User: The target is a bacterial type II toxin-antitoxin system toxin of the RelE/ParE family.

Target sequence: MRIFKTKDFDKDASGNGVPDNALVEAARRAEAGLLDAELGKFLIKQRIARTRSGRSRGFRAIAVFRKNDLAVFVHLFGKNEKSSLSPAEEGTFREAAKIIAALPQDKIAALVAAGEWIEVEQ

Starting nanobody, numbered sequentially: QVQLQESGGGLVQAGGSLRLSCAASGSGSSFAIMGWYRQAPGKQRELVAHSTSNGDTYYADSVKGRFTISRDNAKNTVYLQMNSLKPEDTAVYYCNALLSGRYSLVAEYWGQGTQVTVSS

Backbone model:
């Protein structure tokens, strides 16, 4: 399974001290069937595991997820932020999830080359 | 809303040239990827070429060296210069664009298609 961050997610994760290995752990729990919430087809919410430093404590992320294929982290809830999307936000993320889950590999590669997506090393 | 309008298709003899244009209208957003796909009768749609916003290009092996993609970011327009055309290039050519929208989420747009017919 390949794991990606959008560039906005990467900025938020870096600014909040959320390391890539915490995203790998969240994606692997989802791959094992341990979903913290399903928000729609291909759209999940996952807790971000604590780091030793405690920097990622209390974070949750929205990801586009397709088992045995990909996880794309698209939204990070802040430490003191609500951990639910509004109905309008949910609609936006659900529509994007359909597009993202259907992207062929050549378009994924182009998004990475353009700097819109960052692939997470595992 | 964003709309893609292709032009430049038509009938051409083998060995000839055509230039396709695709203009995006709507918001002044820049597109992360713009490109061209084609679909011949009875075949699946295939990528022909794309160009990223930072200038990277990709070409399918079947067109490499004959086709050139270029962008005019000020006009939100992508071009496909098609040289040394062959009958197997006959297809409907579709413009495709990927935009980073709200929350850096991907939005995808397709044109209506333009017919290219290469006679022997």
């Amino acid at each position: 399974m390949r794991i990606f961050k959008t560039k906005d997610f990467d900025k938020d994760a870096s600014g909040n001290g959320v390391p890539d290995n915490a995203l790998v752990e969240a994606a692997r729990r989802a791959e094992a069937g341990l979903l913290d919430a399903e928000l729609g087809k291909f759209l999940i919410k996952q807790r971000i595991a604590r780091t030793r430093s405690g920097r990622s404590r209390g974070f949750r992320a929205i990801a586009v997820f397709r088992k045995n294929d990909l996880a794309v982290f698209v939204h990070l809830f802040g430490k003191n932020e609500k951990s639910s999307l509004s109905p309008a936000e949910e609609g936006t993320f659900r529509e994007a999830a359909k597009i993202i889950a259907a992207l062929p590999q050549d378009k994924i590669a182009a998004l990475v080359a353009a700097g819109e997506w960052i692939e997470v090393e595992q | 809303q964003v709309q893609l309008q292709e032009s430049g298709g038509g009938l051409v003899q083998a060995g000839g040239s055509l230039r396709l244009s695709c203009a995006a209208s709507g918001s002044g957003s820049s597109f992360a990827i713009m490109g061209w796909y084609r679909q011949a009768p009875g075949k699946q749609r295939e990528l022909v070429a794309h160009s990223t916003s930072n200038g990277d290009t990709y070409y399918a092996d079947s067109v490499k060296g004959r086709f050139t993609i270029s962008r005019d970011n000020a006009k939100n327009t992508v071009y496909l210069q098609m040289n040394s055309l062959k009958p197997e290039d006959t297809a409907v050519y579709y413009c495709n664009a990927l935009l980073s929208g709200r929350y850096s989420l991907v939005a995808e747009y397709w044109g209506q298609g333009t017919q290219v017919t290469v006679s022997s």

All structures and binding effects here are computational predictions, with no experimental measurements behind them. What does S100E/E108R in the binder's CDR3 do?

Reply: S100E/E108R is a much poorer predicted binder than the starting baseline. Binder S100 originally hydrogen-bonds to target E116, and binder E108 forms a salt bridge with target K107. Both links disappear in a changed pose, where R108 meets target H75 and E89. Each mutation would face a like charge in the old pose, which may explain the move.

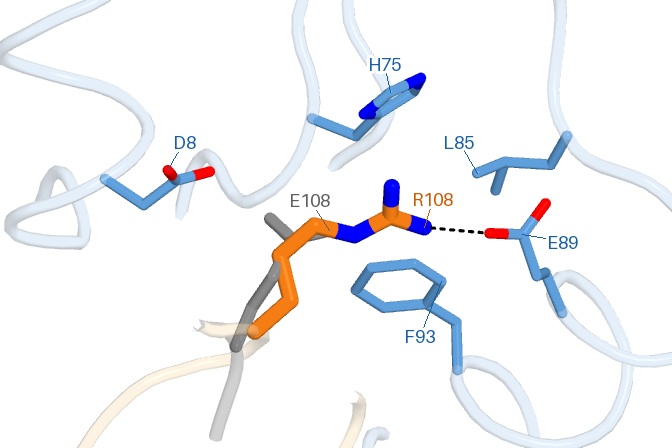
E108R near target H75 and E89, with the old binder laid onto the new pose (old side chain gray, new orange, target residues blue). In every panel, a dashed line is a polar contact in that particular model; only those that persist from model to model count as bonds in the text.

User: What about S100D/Y103E?

Reply: This design is also a far poorer predicted binder. It replaces the serine bonded to target E116 and the tyrosine that bonds to target E89 and rests against T92 and F93. No reliable pose emerges, so repulsion between the new carboxylates and those glutamates is only a possibility.

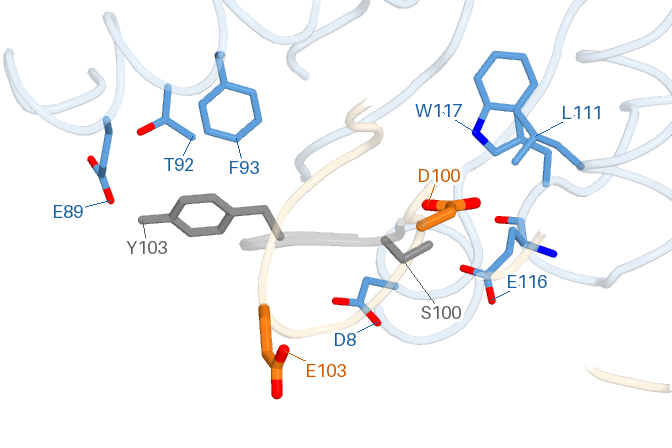
S100D/Y103E laid onto the earlier pose, near target E89, F93 and E116.

User: And S100T/E108D?

Reply: Predicted binding is about unchanged, and the baseline stays. Threonine keeps a hydroxyl for target E116, and aspartate keeps the salt bridge to target K107. Preserving that chemistry seems sufficient here, although some packing against target T92 and W117 is lost elsewhere.

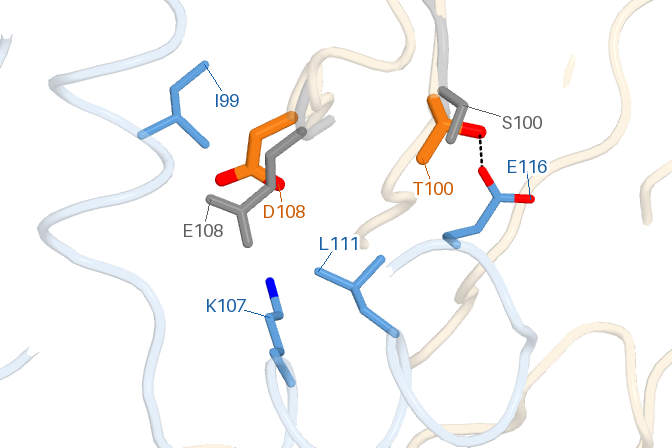
S100T/E108D with target K107 and E116.

User: How does Y103W/L105W fare?

Reply: It makes a poorer predicted binder. Binder L105 nestles among target V74, T92, F93 and A96, whereas W105 keeps only T92. W103 trades the tyrosine's contacts for a backbone hydrogen bond to target D8. The indoles may be too bulky for this surface, though their effects cannot be separated.

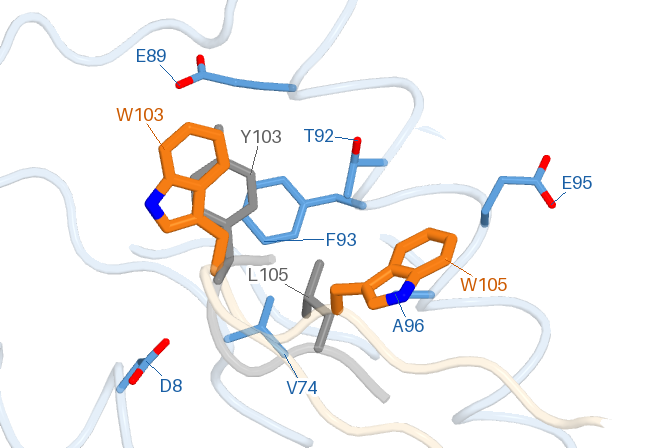
Y103W/L105W amid target D8, V74, E89, T92 and F93.

User: What happens with D56I in CDR2?

Reply: D56I gives a better predicted binder and becomes the baseline. The aspartate only grazes target A113, while isoleucine settles against it. A nonpolar side chain probably suits that alanine's methyl group better than a carboxylate, which is costly to shield from water. In CDR3, binder S104 gains a hydrogen bond to the backbone of target D8, while contact with target T92 recedes.

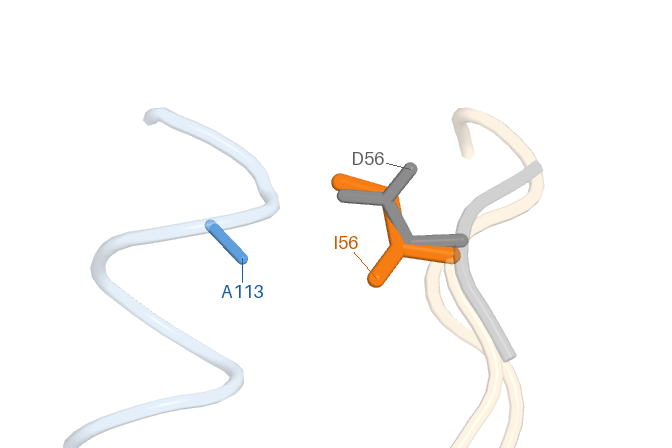
D56I beside target A113.

User: And N54M, in the same loop?

Reply: The result is a much poorer predicted binder. Binder N54 hydrogen-bonds to the backbone of target A113 and lies against A114. Methionine's side chain cannot donate that bond and scarcely reaches A114, suggesting that the amide helps anchor CDR2 to this helix.

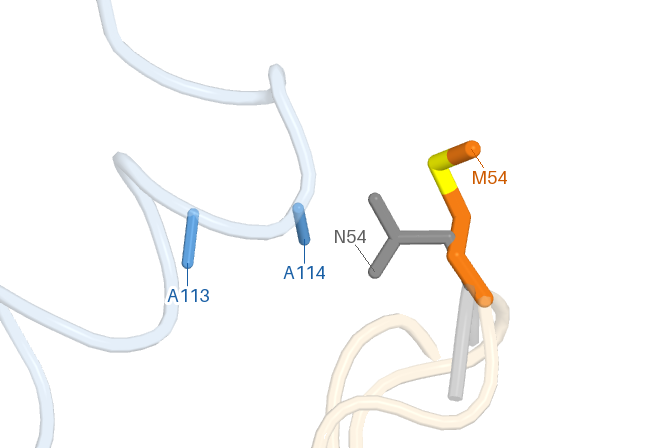
N54M next to target A113 and A114.

User: What does E108D do alone?

Reply: On this baseline, it is a poorer predicted binder. The salt bridge with target K107 survives the shortening, and binder V106 even gains contact with target I100. The contacts do not explain the decline.

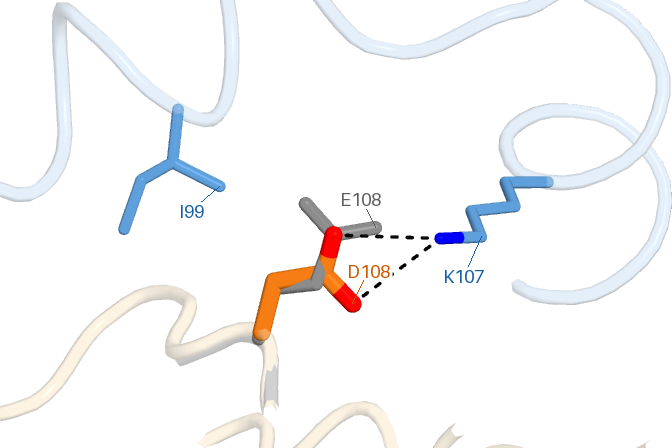
E108D with target I99 and K107.

User: How about L98Y/S104D in CDR3?

Reply: That pair yields a poorer predicted binder. Binder S104 has a network of hydrogen bonds with target D8, but D104 makes no lasting contact, plausibly because the acids repel. Y98 exchanges target L111 for L103. Target K107 also loses its links to binder N96 and E108 while gaining one to H50, so either mutation could be responsible.

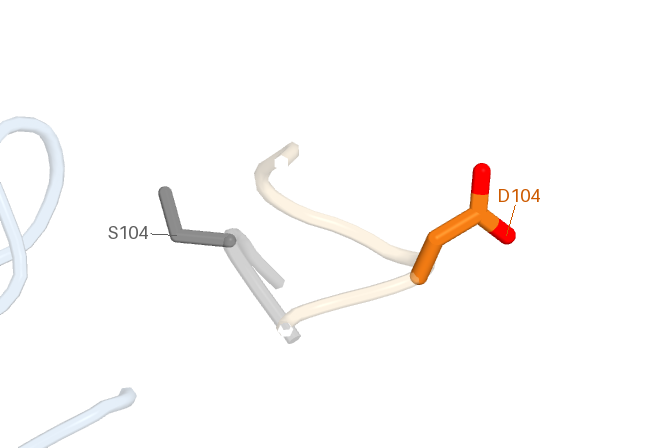
S104D, with the old binder laid onto the new pose.

User: What comes of V106I/A107Y?

Reply: V106I/A107Y is a better predicted binder, and both mutations join D56I in the baseline. Isoleucine retains valine's contact with target L111 and also reaches W117, while binder L105 regains target T92. Binder Y107 only skims target T92 and I99, much as alanine skims I99. Fuller hydrophobic packing is a reasonable explanation, but neither mutation is tested alone.

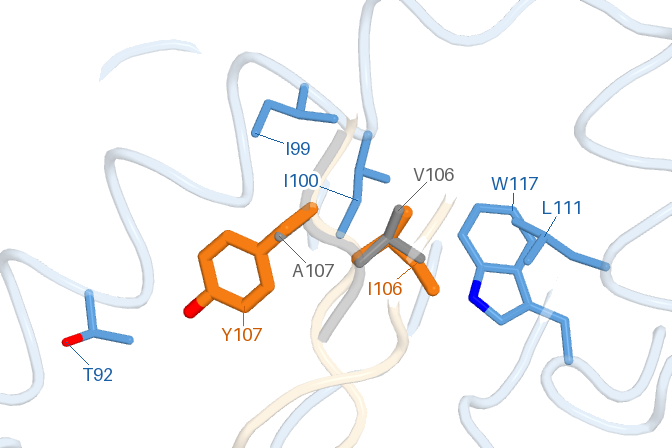
V106I/A107Y among target T92, I99, L111 and W117.

User: And Y103R/Y107K?

Reply: This is a poorer predicted binder. R103 gives up the tyrosine's hold on target E89 and F93 for a backbone hydrogen bond to D8, and forms no salt bridge with E89 despite its charge. Binder S104 loses bonds to target D8, while binder K107 stays peripheral. The aromatic ring at 103 may help position the loop.

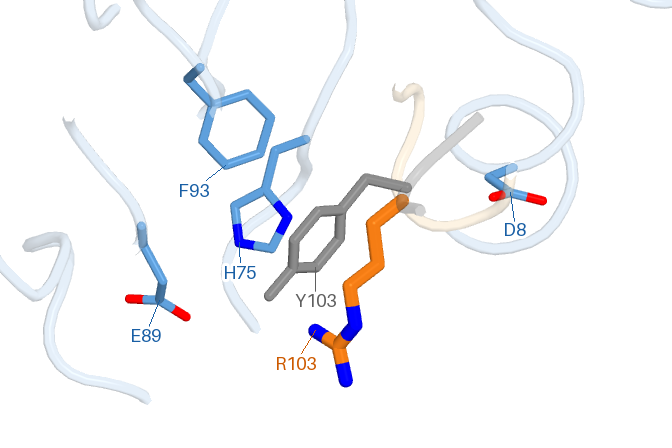
Y103R near target D8, E89 and F93.

User: What is the effect of S104G/Y107R?

Reply: It produces a poorer predicted binder. Glycine keeps only a backbone hydrogen bond from serine's network with target D8, and R107 brushes the target as lightly as tyrosine does. The missing hydroxyl and a floppier loop are plausible causes, though arginine may contribute.

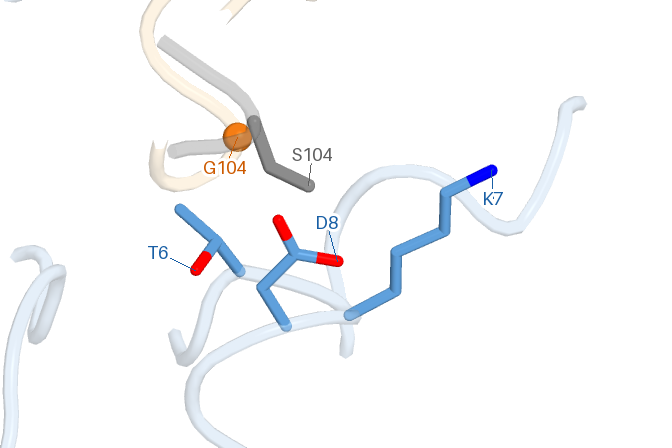
S104G beside target T6, K7 and D8.

User: And S104Q by itself?

Reply: S104Q is a poorer predicted binder too. Glutamine touches target K7 and D8 and hydrogen-bonds to E116, but of serine's bonds to D8 it keeps only that to the target backbone. The new contacts apparently do not replace the close fit of a small hydroxyl side chain.

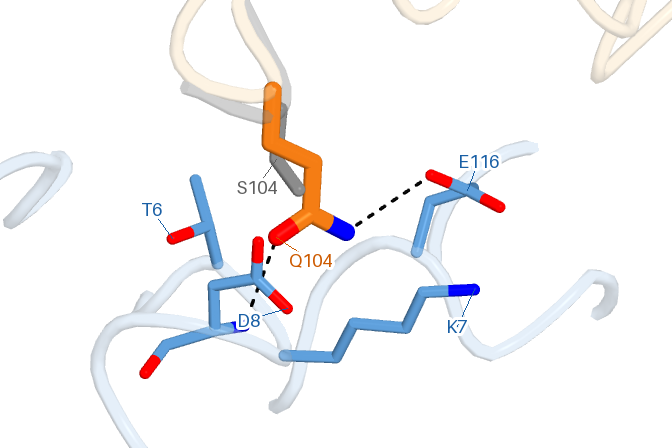
S104Q with target K7, D8 and E116.

User: How does L105E/Y107W compare?

Reply: It is a far poorer predicted binder. E105 retains target T92 but loses leucine's contacts with V74, F93 and A96, and binder Y103 loses its bond to target E89. Binder W107 hardly engages. A charge at this largely hydrophobic patch is the likeliest problem, although the pair does not isolate it.

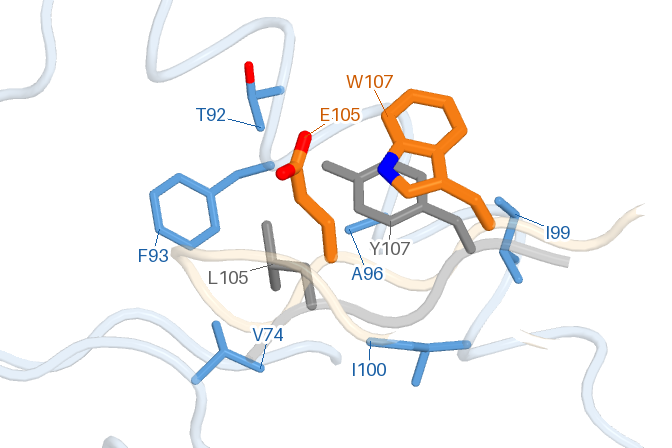
L105E/Y107W near target V74, T92, F93, A96 and I99.

User: What about T52D/Y103L, spanning CDR2 and CDR3?

Reply: The combination gives a much poorer predicted binder. D52 still touches target A114, but binder N54 and I56 both lose hold of target A113. L103 keeps target F93 yet lacks the hydroxyl to bond with E89. Disruption in either loop could account for the drop.

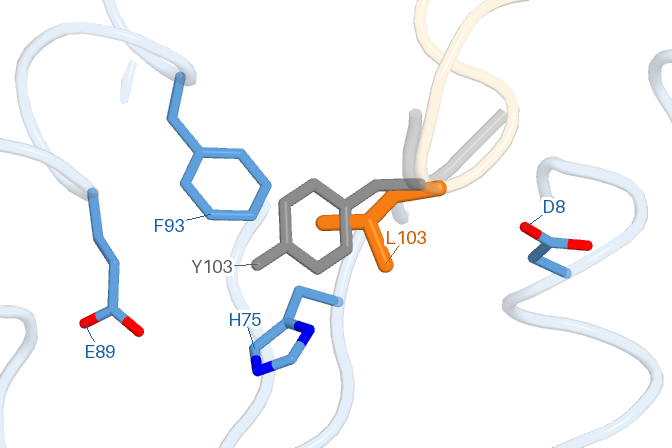
Y103L beside target E89 and F93.

User: And N96D/I106L in CDR3?

Reply: N96D/I106L comes out as a poorer predicted binder. D96 turns a hydrogen bond with target K107 into a salt bridge, and L106 still meets target L111 and W117. Binder L98 loses target L111, hinting at altered packing, but the contacts otherwise offer little explanation.

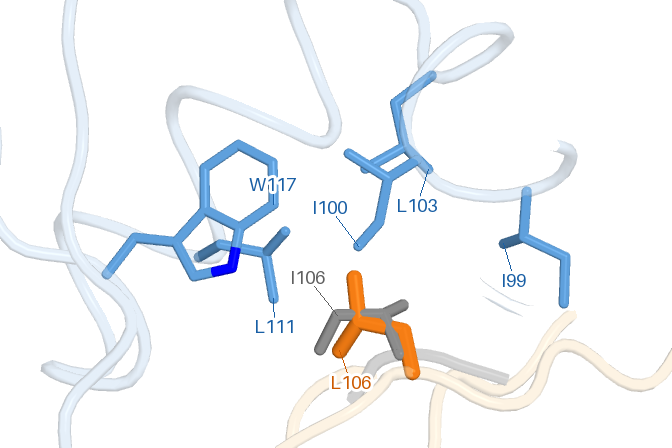
I106L among target I100, L111 and W117.

User: What does I106T do?

Reply: I106T makes a far poorer predicted binder. The side chain leaves target L111 and W117 for I99 and I100, and hydrogen bonds to target E89 and D106 vanish elsewhere. Threonine is branched like isoleucine and valine, so its polar hydroxyl is probably what suits this greasy site badly.

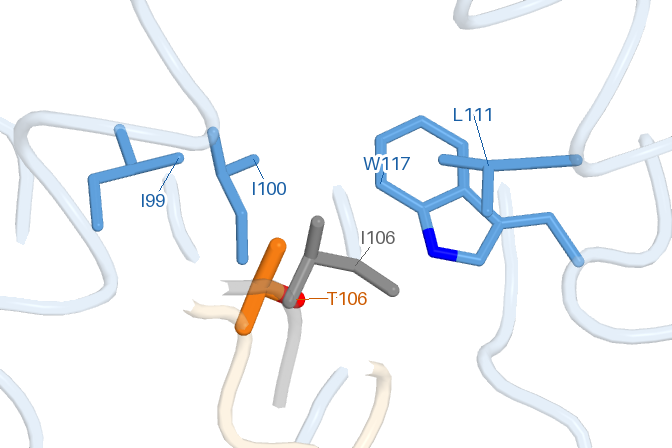
I106T with target I99, I100, L111 and W117.

User: How about I33V/E108D, in CDR1 and CDR3?

Reply: This design is a better predicted binder and becomes the baseline. V33 keeps isoleucine's contact with target A110, while D108 keeps the salt bridge to target K107 and now lies against it. Binder T52, Y103 and Y107 gain contacts with target A113, T92 and A96 respectively, though binder N96 loses its bond to target K107. The shorter side chains may let the surfaces settle together. E108D alone is unfavorable on an earlier baseline, so its role seems to depend on context.

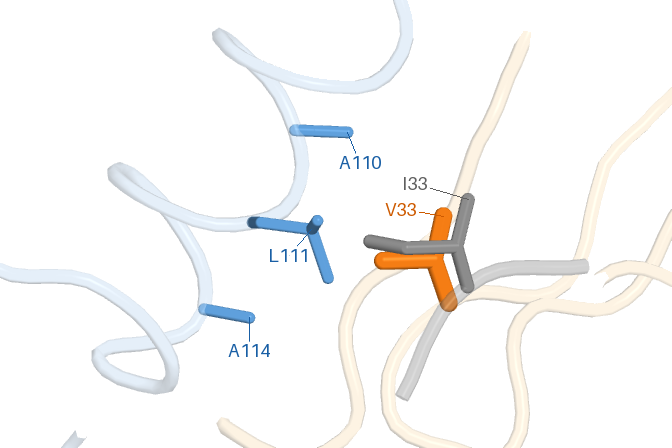
I33V near target A110, L111 and A114.

User: Which design is best overall?

Reply: The nanobody carrying I33V/D56I/V106I/A107Y/E108D is best, a far better predicted binder than the start, with a confidently modelled interface.

Final sequence: QVQLQESGGGLVQAGGSLRLSCAASGSGSSFAVMGWYRQAPGKQRELVAHSTSNGITYYADSVKGRFTISRDNAKNTVYLQMNSLKPEDTAVYYCNALLSGRYSLIYDYWGQGTQVTVSS

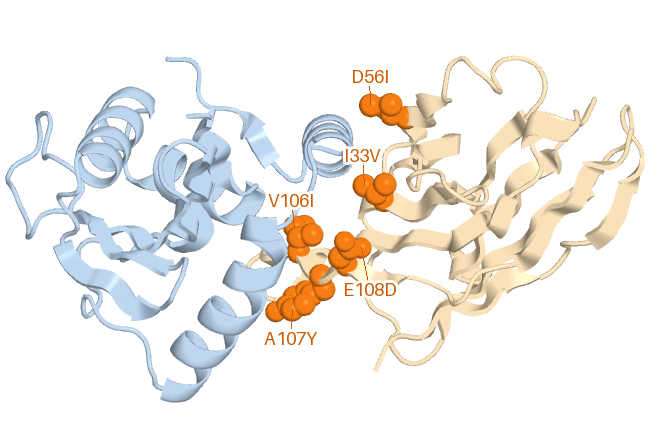
The final complex, with the target pale blue, the binder pale orange and side chains that differ from the start as orange spheres.

User: What does this target want from a binder?

Reply: The predictions favor hydrophobic CDR3 contacts framed by specific polar ones. Leucine at binder 105 suits target V74, F93 and A96, isoleucine at 106 suits target L111 and W117, and leucine at 98 lies along target K107 and L111. Around them, the favored binder residues are tyrosine at 103 for target E89 and F93, serine at 104 for target D8, a small hydroxyl side chain at 100 for target E116, and an acid at 108 for target K107.

Along the target helix bearing A110, A113 and A114, the predictions favor compact binder side chains at 33 and 52, asparagine at 54 to bond with the backbone, and a nonpolar residue such as isoleucine at 56.

They disfavor designs with acids at binder 52, 100 or 103 to 105, a positive charge at 108, a polar residue at 106, or paired tryptophans at 103 and 105. Many of these warnings come from combined mutations, so the firmest lessons are to keep N54, S104 and a hydrophobic residue at 106, and to give target A113 a nonpolar neighbor.